# An antibody Fv against ADP-ribosyl-(dinitrogen reductase) hydrolase

The starting design was an antibody Fv, numbered here sequentially along each chain: VH: EVQLVQSGAEVKKPGSSVKVSCKASGGILVIFVLSWVRQAPGQGLEWMGVIIGLDGKTNYAQKFQGRVTITADESTSTAYMELSSLRSEDTAVYYCARARRKYGVIKSWGQGTLVTVSS VL: NFMLTQPHSVSESPGKTVTISCTRSSGSIGKEPVQWYQQRPGSAPTTVIYEKKKRRSGVPDRFSGSIDSSSNSASLTISGLKTEDEADYYCQSRLDSSYYSVFGGGTKLTVL

Its target was ADP-ribosyl-(dinitrogen reductase) hydrolase, possibly a single domain of it: MAQSATPNLQISPSVQQKLAGKKPPVKQDEILQCFANREGKFLLDTREDHKSDPPTRWFIAETNFGRKLKIAFIPRGAVVTIRTAYDPNDDELRIYNKHGMQTN

Backbone model:
Amino acid sequence: MAQSATPNLQISPSVQQKLAGKKPPVKQDEILQCFANREGKFLLDTREDHKSDPPTRWFIAETNFGRKLKIAFIPRGAVVTIRTAYDPNDDELRIYNKHGMQTN
Amino acid sequence: EVQLVQSGAEVKKPGSSVKVSCKASGGILVIFVLSWVRQAPGQGLEWMGVIIGLDGKTNYAQKFQGRVTITADESTSTAYMELSSLRSEDTAVYYCARARRKYGVIKSWGQGTLVTVSS
Amino acid sequence: NFMLTQPHSVSESPGKTVTISCTRSSGSIGKEPVQWYQQRPGSAPTTVIYEKKKRRSGVPDRFSGSIDSSSNSASLTISGLKTEDEADYYCQSRLDSSYYSVFGGGTKLTVL
Repeated sequence: MAQSATPNLQISPSVQQKLAGKKPPVKQDEILQCFANREGKFLLDTREDHKSDPPTRWFIAETNFGRKLKIAFIPRGAVVTIRTAYDPNDDELRIYNKHGMQTN
Repeated sequence: EVQLVQSGAEVKKPGSSVKVSCKASGGILVIFVLSWVRQAPGQGLEWMGVIIGLDGKTNYAQKFQGRVTITADESTSTAYMELSSLRSEDTAVYYCARARRKYGVIKSWGQGTLVTVSS
Repeated sequence: NFMLTQPHSVSESPGKTVTISCTRSSGSIGKEPVQWYQQRPGSAPTTVIYEKKKRRSGVPDRFSGSIDSSSNSASLTISGLKTEDEADYYCQSRLDSSYYSVFGGGTKLTVL
């Protein structure tokens, strides 16, 4: 599908399938909107079972229509690789508000 | 902490072009929404345009359409604003600014680049 | 298309309170929240208030923002004026969910 229309954002076929399976599904345009609308900073994903080089980063932001998404990604030079994106639960929102929304 | 560091002052002749650079240090340029704003001597702030790093799309103020080109080189974490067909009224300080699409909030500003257009 | 109109200048004595207005010519002031930027002479602007009334980290709580829907305006209020507050102040708002930004004409604050 239209992954190649956005040269600096990469979503693998397996991740595309995972995003399509979310309820409601998460579209690439929503991910782009969240990056553009981001108010807070990126946090590191320090999960014990998932290590990456460079480390996975995450944030919570809104789409242009108010849907809140948690976006997990790996930056590699000029390219951003999406690991997952979904509607955050209340604990994730609280954590991000406490740690990701400082200062601005 | 992201810093926006711009190229140095320039003196240009009417009819020429200028290309101002804006290097993002401590951050990931491709993720940014980057605006350009200018300020003529003794005047206010004037929005010129924007580039959205992830999709590469640009939007320009109508006043500058056809004369301004905003680009980004992600390999060097540097954005550029090129203004062509310069006139004396283009004499200004040019700022790059990290923006957020939601409500148009500018989160941080470059230090500014003075461009003087004189005959 | 719309304009943001600010008074050209305001002045007040140290310790007093000043209010800088920003009136929107068309569309609702409440739909696209207003930002405020401070620019000291020779310096780049800095953000002081965003999203109507949120202060940027490090900005004293004597700076506050408000809106008045009936006059279609936003206001920046600075209480307990200090000489260091002497600067130019710009309001700014986005055009209708676009990326396009509009700045007010700026207000020179003099602290006498």

All structures and binding outcomes below were predicted by computer, not measured.

Heavy Ile31 in CDR-H1 lay against target Phe35, Phe42, Phe73 and Val80, while heavy Leu54 in CDR-H2 covered the adjoining hydrophobic surface around target Leu9 and Leu32. CDR-H3 followed target Ala36 through Glu39, with heavy Arg100 and Lys102 forming salt bridges to target Glu39 and Glu62, respectively. Each variant was made from the best design so far, called the reference.

## CDR-H1 and CDR-H2 on the hydrophobic patch

The variant with heavy Ile31 to Leu and Val33 to Phe lost much predicted strength against the reference. It could not be placed reliably, so its contacts were unknown. Reshaping heavy position 31 or crowding target Ala36, where the small valine had rested, may have spoiled the fit.

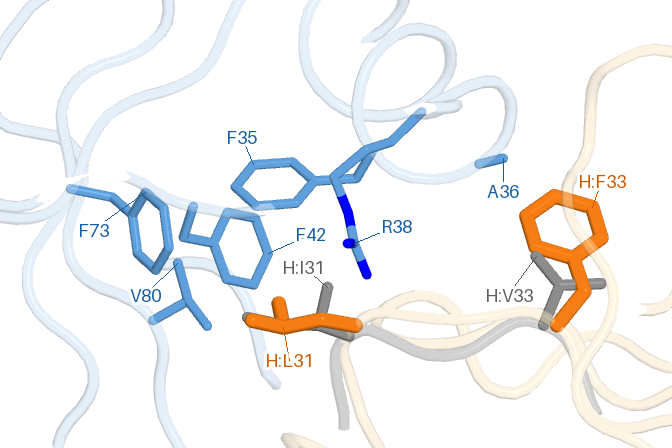
Heavy Ile31 to Leu and Val33 to Phe are overlaid on the earlier pose, with old side chains gray, new ones orange, and target residues, including Phe35 and Ala36, blue. The close-ups each come from a single predicted structure, whose polar contacts are dashed; the discussion ignores those that don't recur across predictions.

With heavy Ile28 to Phe, heavy Ile31 to Phe and light Tyr99 to Thr, the binder was predicted to grip better, and all three were carried forward. Heavy Phe31 kept the hydrophobic partners of the isoleucine and added a backbone hydrogen bond to target Arg38. Heavy position 28 moved from target Pro75 to Gly77, and light position 99 lost a marginal contact. A ring among the target's phenylalanines plausibly helped, though no mutation was tested alone.

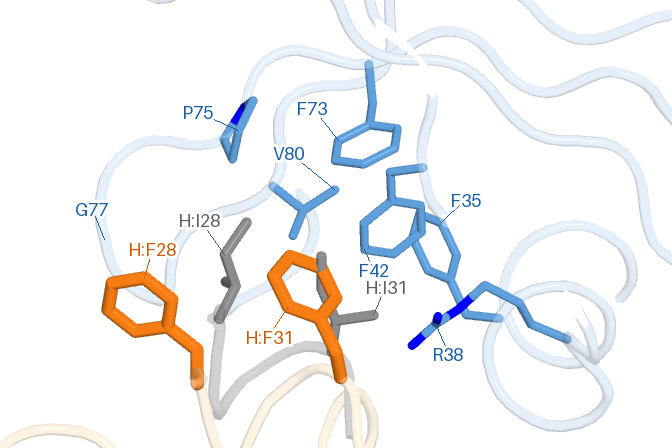
Heavy Ile31 to Phe and Ile28 to Phe are shown with target Phe35, Phe42, Phe73 and Gly77.

For heavy Ile52 to Thr, Leu54 to Phe and Asp55 to Lys, computed binding was greatly weakened. The pose shifted, and heavy Phe54 retained only target Leu32 from the leucine's broad footprint. Heavy positions 52 and 55 let go of target Ala36 and Leu32, suggesting that CDR-H2 had surrendered too much at once.

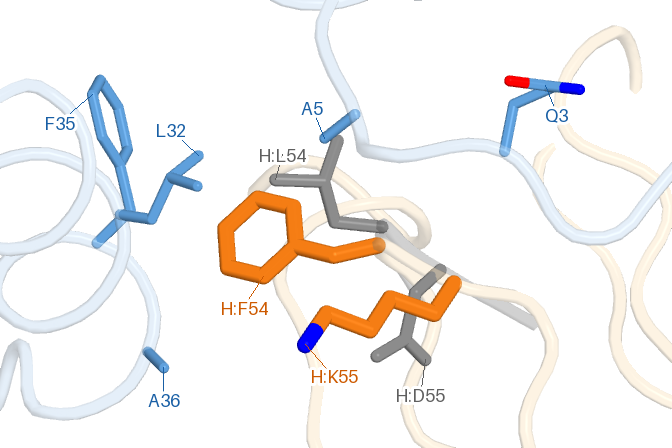
Heavy Leu54 to Phe and Asp55 to Lys appear in the new pose near target Leu32, Phe35 and Ala36.

## Around target Ala36 and Asn37

With heavy Phe28 to Tyr, Arg101 to Ser and Lys102 to Arg in place, the modelled target was engaged less well. Heavy Tyr28 stayed on target Gly77, and heavy Arg102 kept the salt bridge to target Glu62 but not Glu39. Heavy Ser101 lost the arginine's backbone pairing with target Ala36 and its hydrogen bond to target Asn64, which probably loosened the loop.

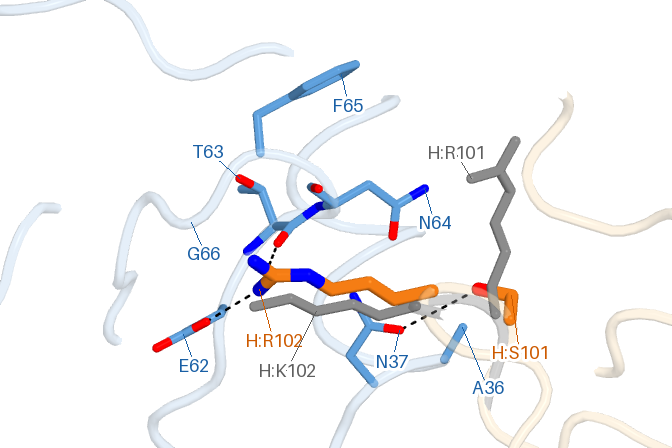
Heavy Lys102 to Arg and Arg101 to Ser appear in the new pose beside target Ala36, Glu62 and Asn64.

Heavy Val30 to Phe, Ile52 to Thr and Arg101 to Met sharply lowered predicted affinity. Heavy Met101 preserved the backbone pairing, and heavy Phe30 reached target Val80. However, heavy Thr52 left target Ala36, and in the shifted pose heavy Leu54 lost its packing against target Asn8 and Val80. The new ring may have competed for that surface.

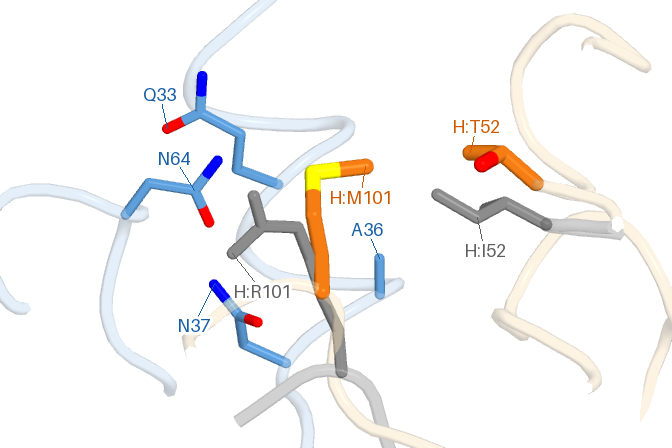
Heavy Arg101 to Met and Ile52 to Thr are shown with target Ala36, Asn37 and Asn64.

I judged heavy Arg101 to Met with Lys107 to Tyr a predicted winner, and it became the reference. Heavy Met101 held the backbone pairing with target Ala36, so that bond needed no arginine. Heavy Tyr107 lay against target Glu39, which the lysine had only grazed. Light Y50's hydroxyl-bearing side chain gained a hydrogen bond to that glutamate, and heavy Arg98 bonded to the backbone of target Arg38 and Glu39. This network may explain the gain.

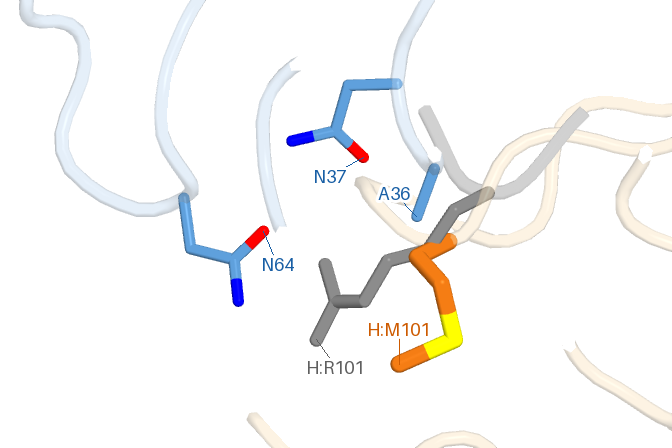
Heavy Arg101 to Met is shown beside target Ala36, Asn37 and Asn64.

## Across the heavy-chain loops

The interaction made by the heavy Phe28 to Leu, Phe31 to Met and Leu54 to Arg variant was predicted to be far weaker. No dependable pose emerged. Removing two rings and putting a charge where leucine had met target Leu9, Leu32 and Phe35 probably suited the hydrophobic surface poorly.

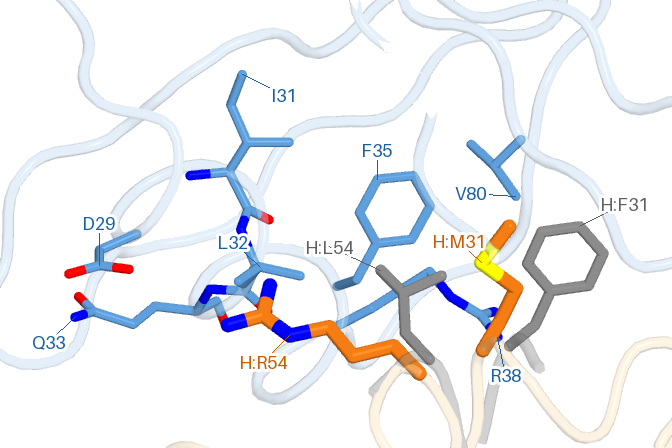
Heavy Phe31 to Met and Leu54 to Arg are overlaid on the earlier pose near target Leu32, Phe35 and Val80.

With heavy Arg100 to Asp, Lys102 to His and Tyr107 to Asn, the expected grip was much worse. The binder's placement was uncertain, leaving no new contacts to read. The old residues had touched target Asn37, Glu62 and Glu39, and a more negative loop may have been unwelcome near those glutamates.

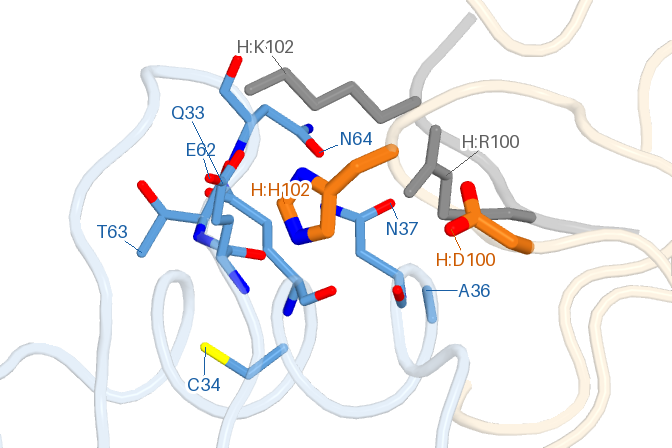
Heavy Lys102 to His and Arg100 to Asp are overlaid on the earlier pose near target Asn37, Glu62 and Asn64.

For heavy Leu54 to Phe, heavy Arg100 to Leu and light Arg56 to Lys, computed binding improved, and all three entered the reference. Heavy Phe54 again touched only target Leu32, heavy Leu100 added packing against target Glu39, and light position 56 remained without a stable contact. As the pose shifted, heavy Phe28 left target Gly77 for Phe35 and Phe42, and the heavy Gly26 backbone bonded to target Arg38. Seating that ring among aromatics may have outweighed the contacts lost at heavy position 54.

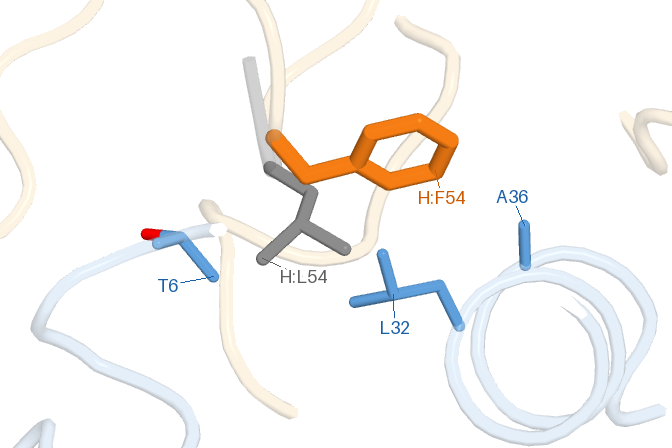
Heavy Leu54 to Phe appears in the new pose with target Thr6, Leu32 and Ala36.

## Around target Arg38 and Glu39

With heavy Gly27 to Glu, Arg98 to Lys and Met101 to His in place, predicted engagement was far poorer. Heavy Glu27 gained a salt bridge to target Arg38, and heavy His101 kept the backbone bonds. But heavy Lys98 reached only the backbone of target Arg38, where arginine's branched head had also held Phe35 and Ala36. That loss, along with heavy Phe28 leaving target Phe35, seemed to outweigh the charge pair.

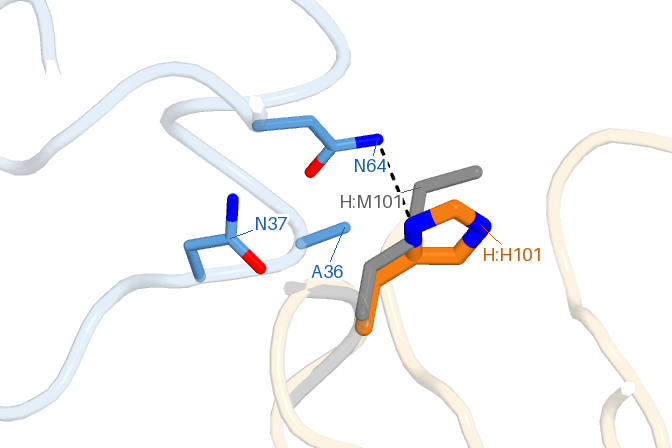
Heavy Met101 to His is shown with target Ala36, Asn37 and Asn64.

Heavy Arg98 to Asn, heavy Tyr107 to Arg and light Tyr50 to Arg cut modelled affinity steeply. Both new arginines engaged target Glu39, the light one through a salt bridge. The short heavy Asn98 made no lasting contact, however, and heavy Phe28 again lost target Phe35. Charge pairing apparently could not replace what the original residues supplied.

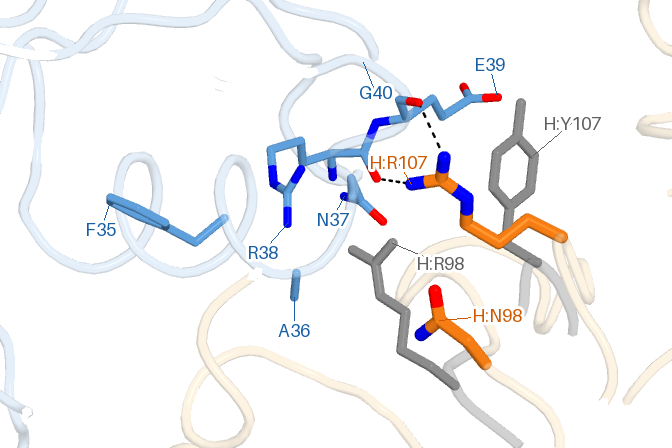
Heavy Tyr107 to Arg and Arg98 to Asn are shown along target Phe35 through Gly40.

I rated heavy Arg98 to Trp, Leu100 to Arg and Tyr107 to Ser a predicted loser by a wide margin. Heavy Arg100 formed a salt bridge with target Glu39, but heavy Ser107 no longer reached it, and heavy Trp98 merely brushed target Arg38. Losing the hydrogen bonds to the target backbone was again a likely cost.

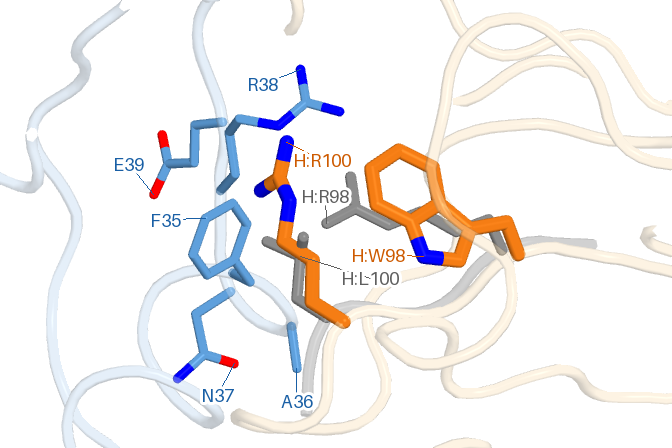
Heavy Leu100 to Arg and Arg98 to Trp are shown along target Phe35 through Glu39.

## Around target Phe35 and Val80

The variant with heavy Gly27 to Arg, Phe28 to Leu and Leu100 to Met lost a great deal of computed strength. Heavy Met100 kept the leucine's contacts, but heavy Leu28 touched only target Ala78, abandoning the aromatic cluster. Heavy Arg27 also brought positive charge close to target Arg38. Lost packing and repulsion probably both contributed.

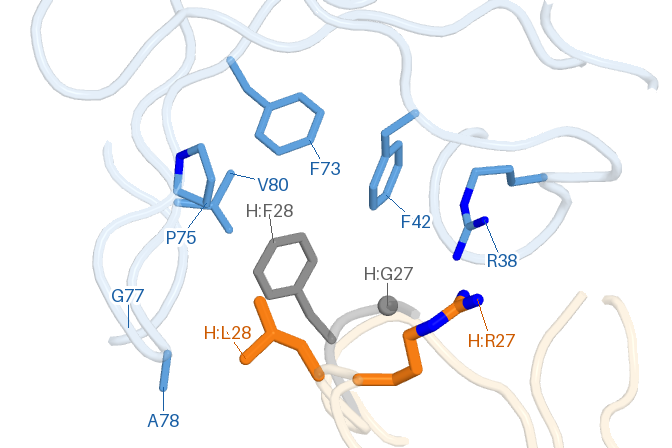
Heavy Phe28 to Leu and Gly27 to Arg are shown with target Arg38, Phe42, Phe73 and Ala78.

With heavy Phe31 to Leu, Phe54 to Tyr and Tyr107 to Arg, the binder was predicted to hold far less well. Heavy Tyr54 stayed on target Leu32, and heavy Arg107 traded the tyrosine's packing for a salt bridge to target Glu39. The smaller heavy Leu31 lost target Leu9 and Leu32, while heavy Phe28 and Arg98 lost contacts with target Phe35, suggesting an underfilled patch.

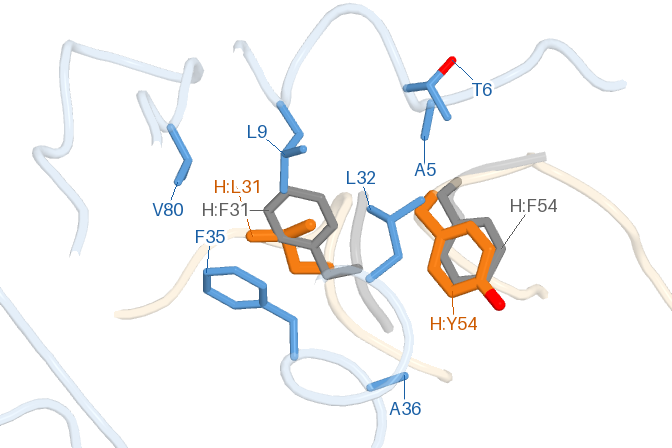
Heavy Phe31 to Leu and Phe54 to Tyr are shown with target Leu9, Leu32, Phe35 and Val80.

For heavy Phe28 to Ile, Phe54 to Leu and Leu100 to Lys, expected binding weakened. The pose shifted, heavy Leu54 recovered its broad footprint, and heavy Lys100 paired with target Glu39. Heavy Ile28 only skimmed target Gly77, so the gains apparently fell short of replacing the ring's packing.

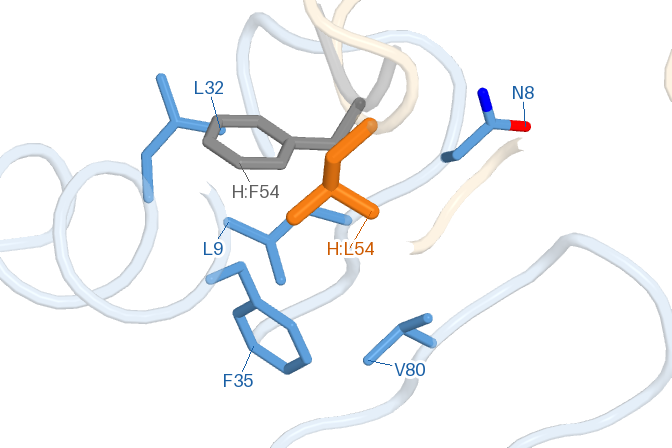
Heavy Phe54 to Leu appears in the new pose with target Asn8, Leu9, Leu32, Phe35 and Val80.

## The whole interface

The best design carried heavy Phe28, Phe31, Phe54, Leu100, Met101 and Tyr107, plus light Lys56 and Thr99. It had a confidently modelled interface and was predicted to bind far better than the start.

Its sequence was: VH: EVQLVQSGAEVKKPGSSVKVSCKASGGFLVFFVLSWVRQAPGQGLEWMGVIIGFDGKTNYAQKFQGRVTITADESTSTAYMELSSLRSEDTAVYYCARALMKYGVIYSWGQGTLVTVSS VL: NFMLTQPHSVSESPGKTVTISCTRSSGSIGKEPVQWYQQRPGSAPTTVIYEKKKRKSGVPDRFSGSIDSSSNSASLTISGLKTEDEADYYCQSRLDSSTYSVFGGGTKLTVL

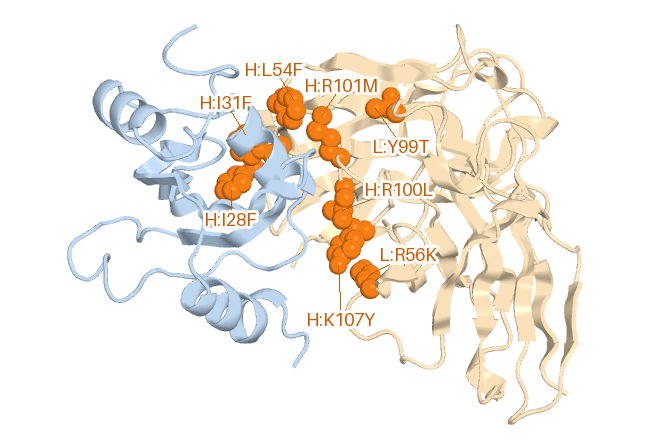
The final complex is shown with the target pale blue, the binder pale orange and the mutated side chains as orange spheres.

Because mutations came in groups, individual preferences remain inferences. The predictions favored phenylalanine at heavy 28 and 31, together covering target Phe35, Phe42, Phe73, Val80 and the nearby leucines. Heavy 54 suited a hydrophobic residue, and introducing phenylalanine there accompanied the move of heavy Phe28 onto the aromatic cluster.

Along target Phe35 through Glu39, they favored hydrogen bonds and packing: arginine at heavy 98 to hold the target backbone, a residue such as methionine at heavy 101 that preserved pairing with target Ala36, and tyrosines at heavy 107 and light 50 against target Glu39.

They disfavored variants that shrank the CDR-H1 rings, replaced heavy Arg98, put threonine at heavy 52, or placed charge at heavy 27 or 54. New salt bridges did not rescue designs that gave up aromatic packing or backbone hydrogen bonds.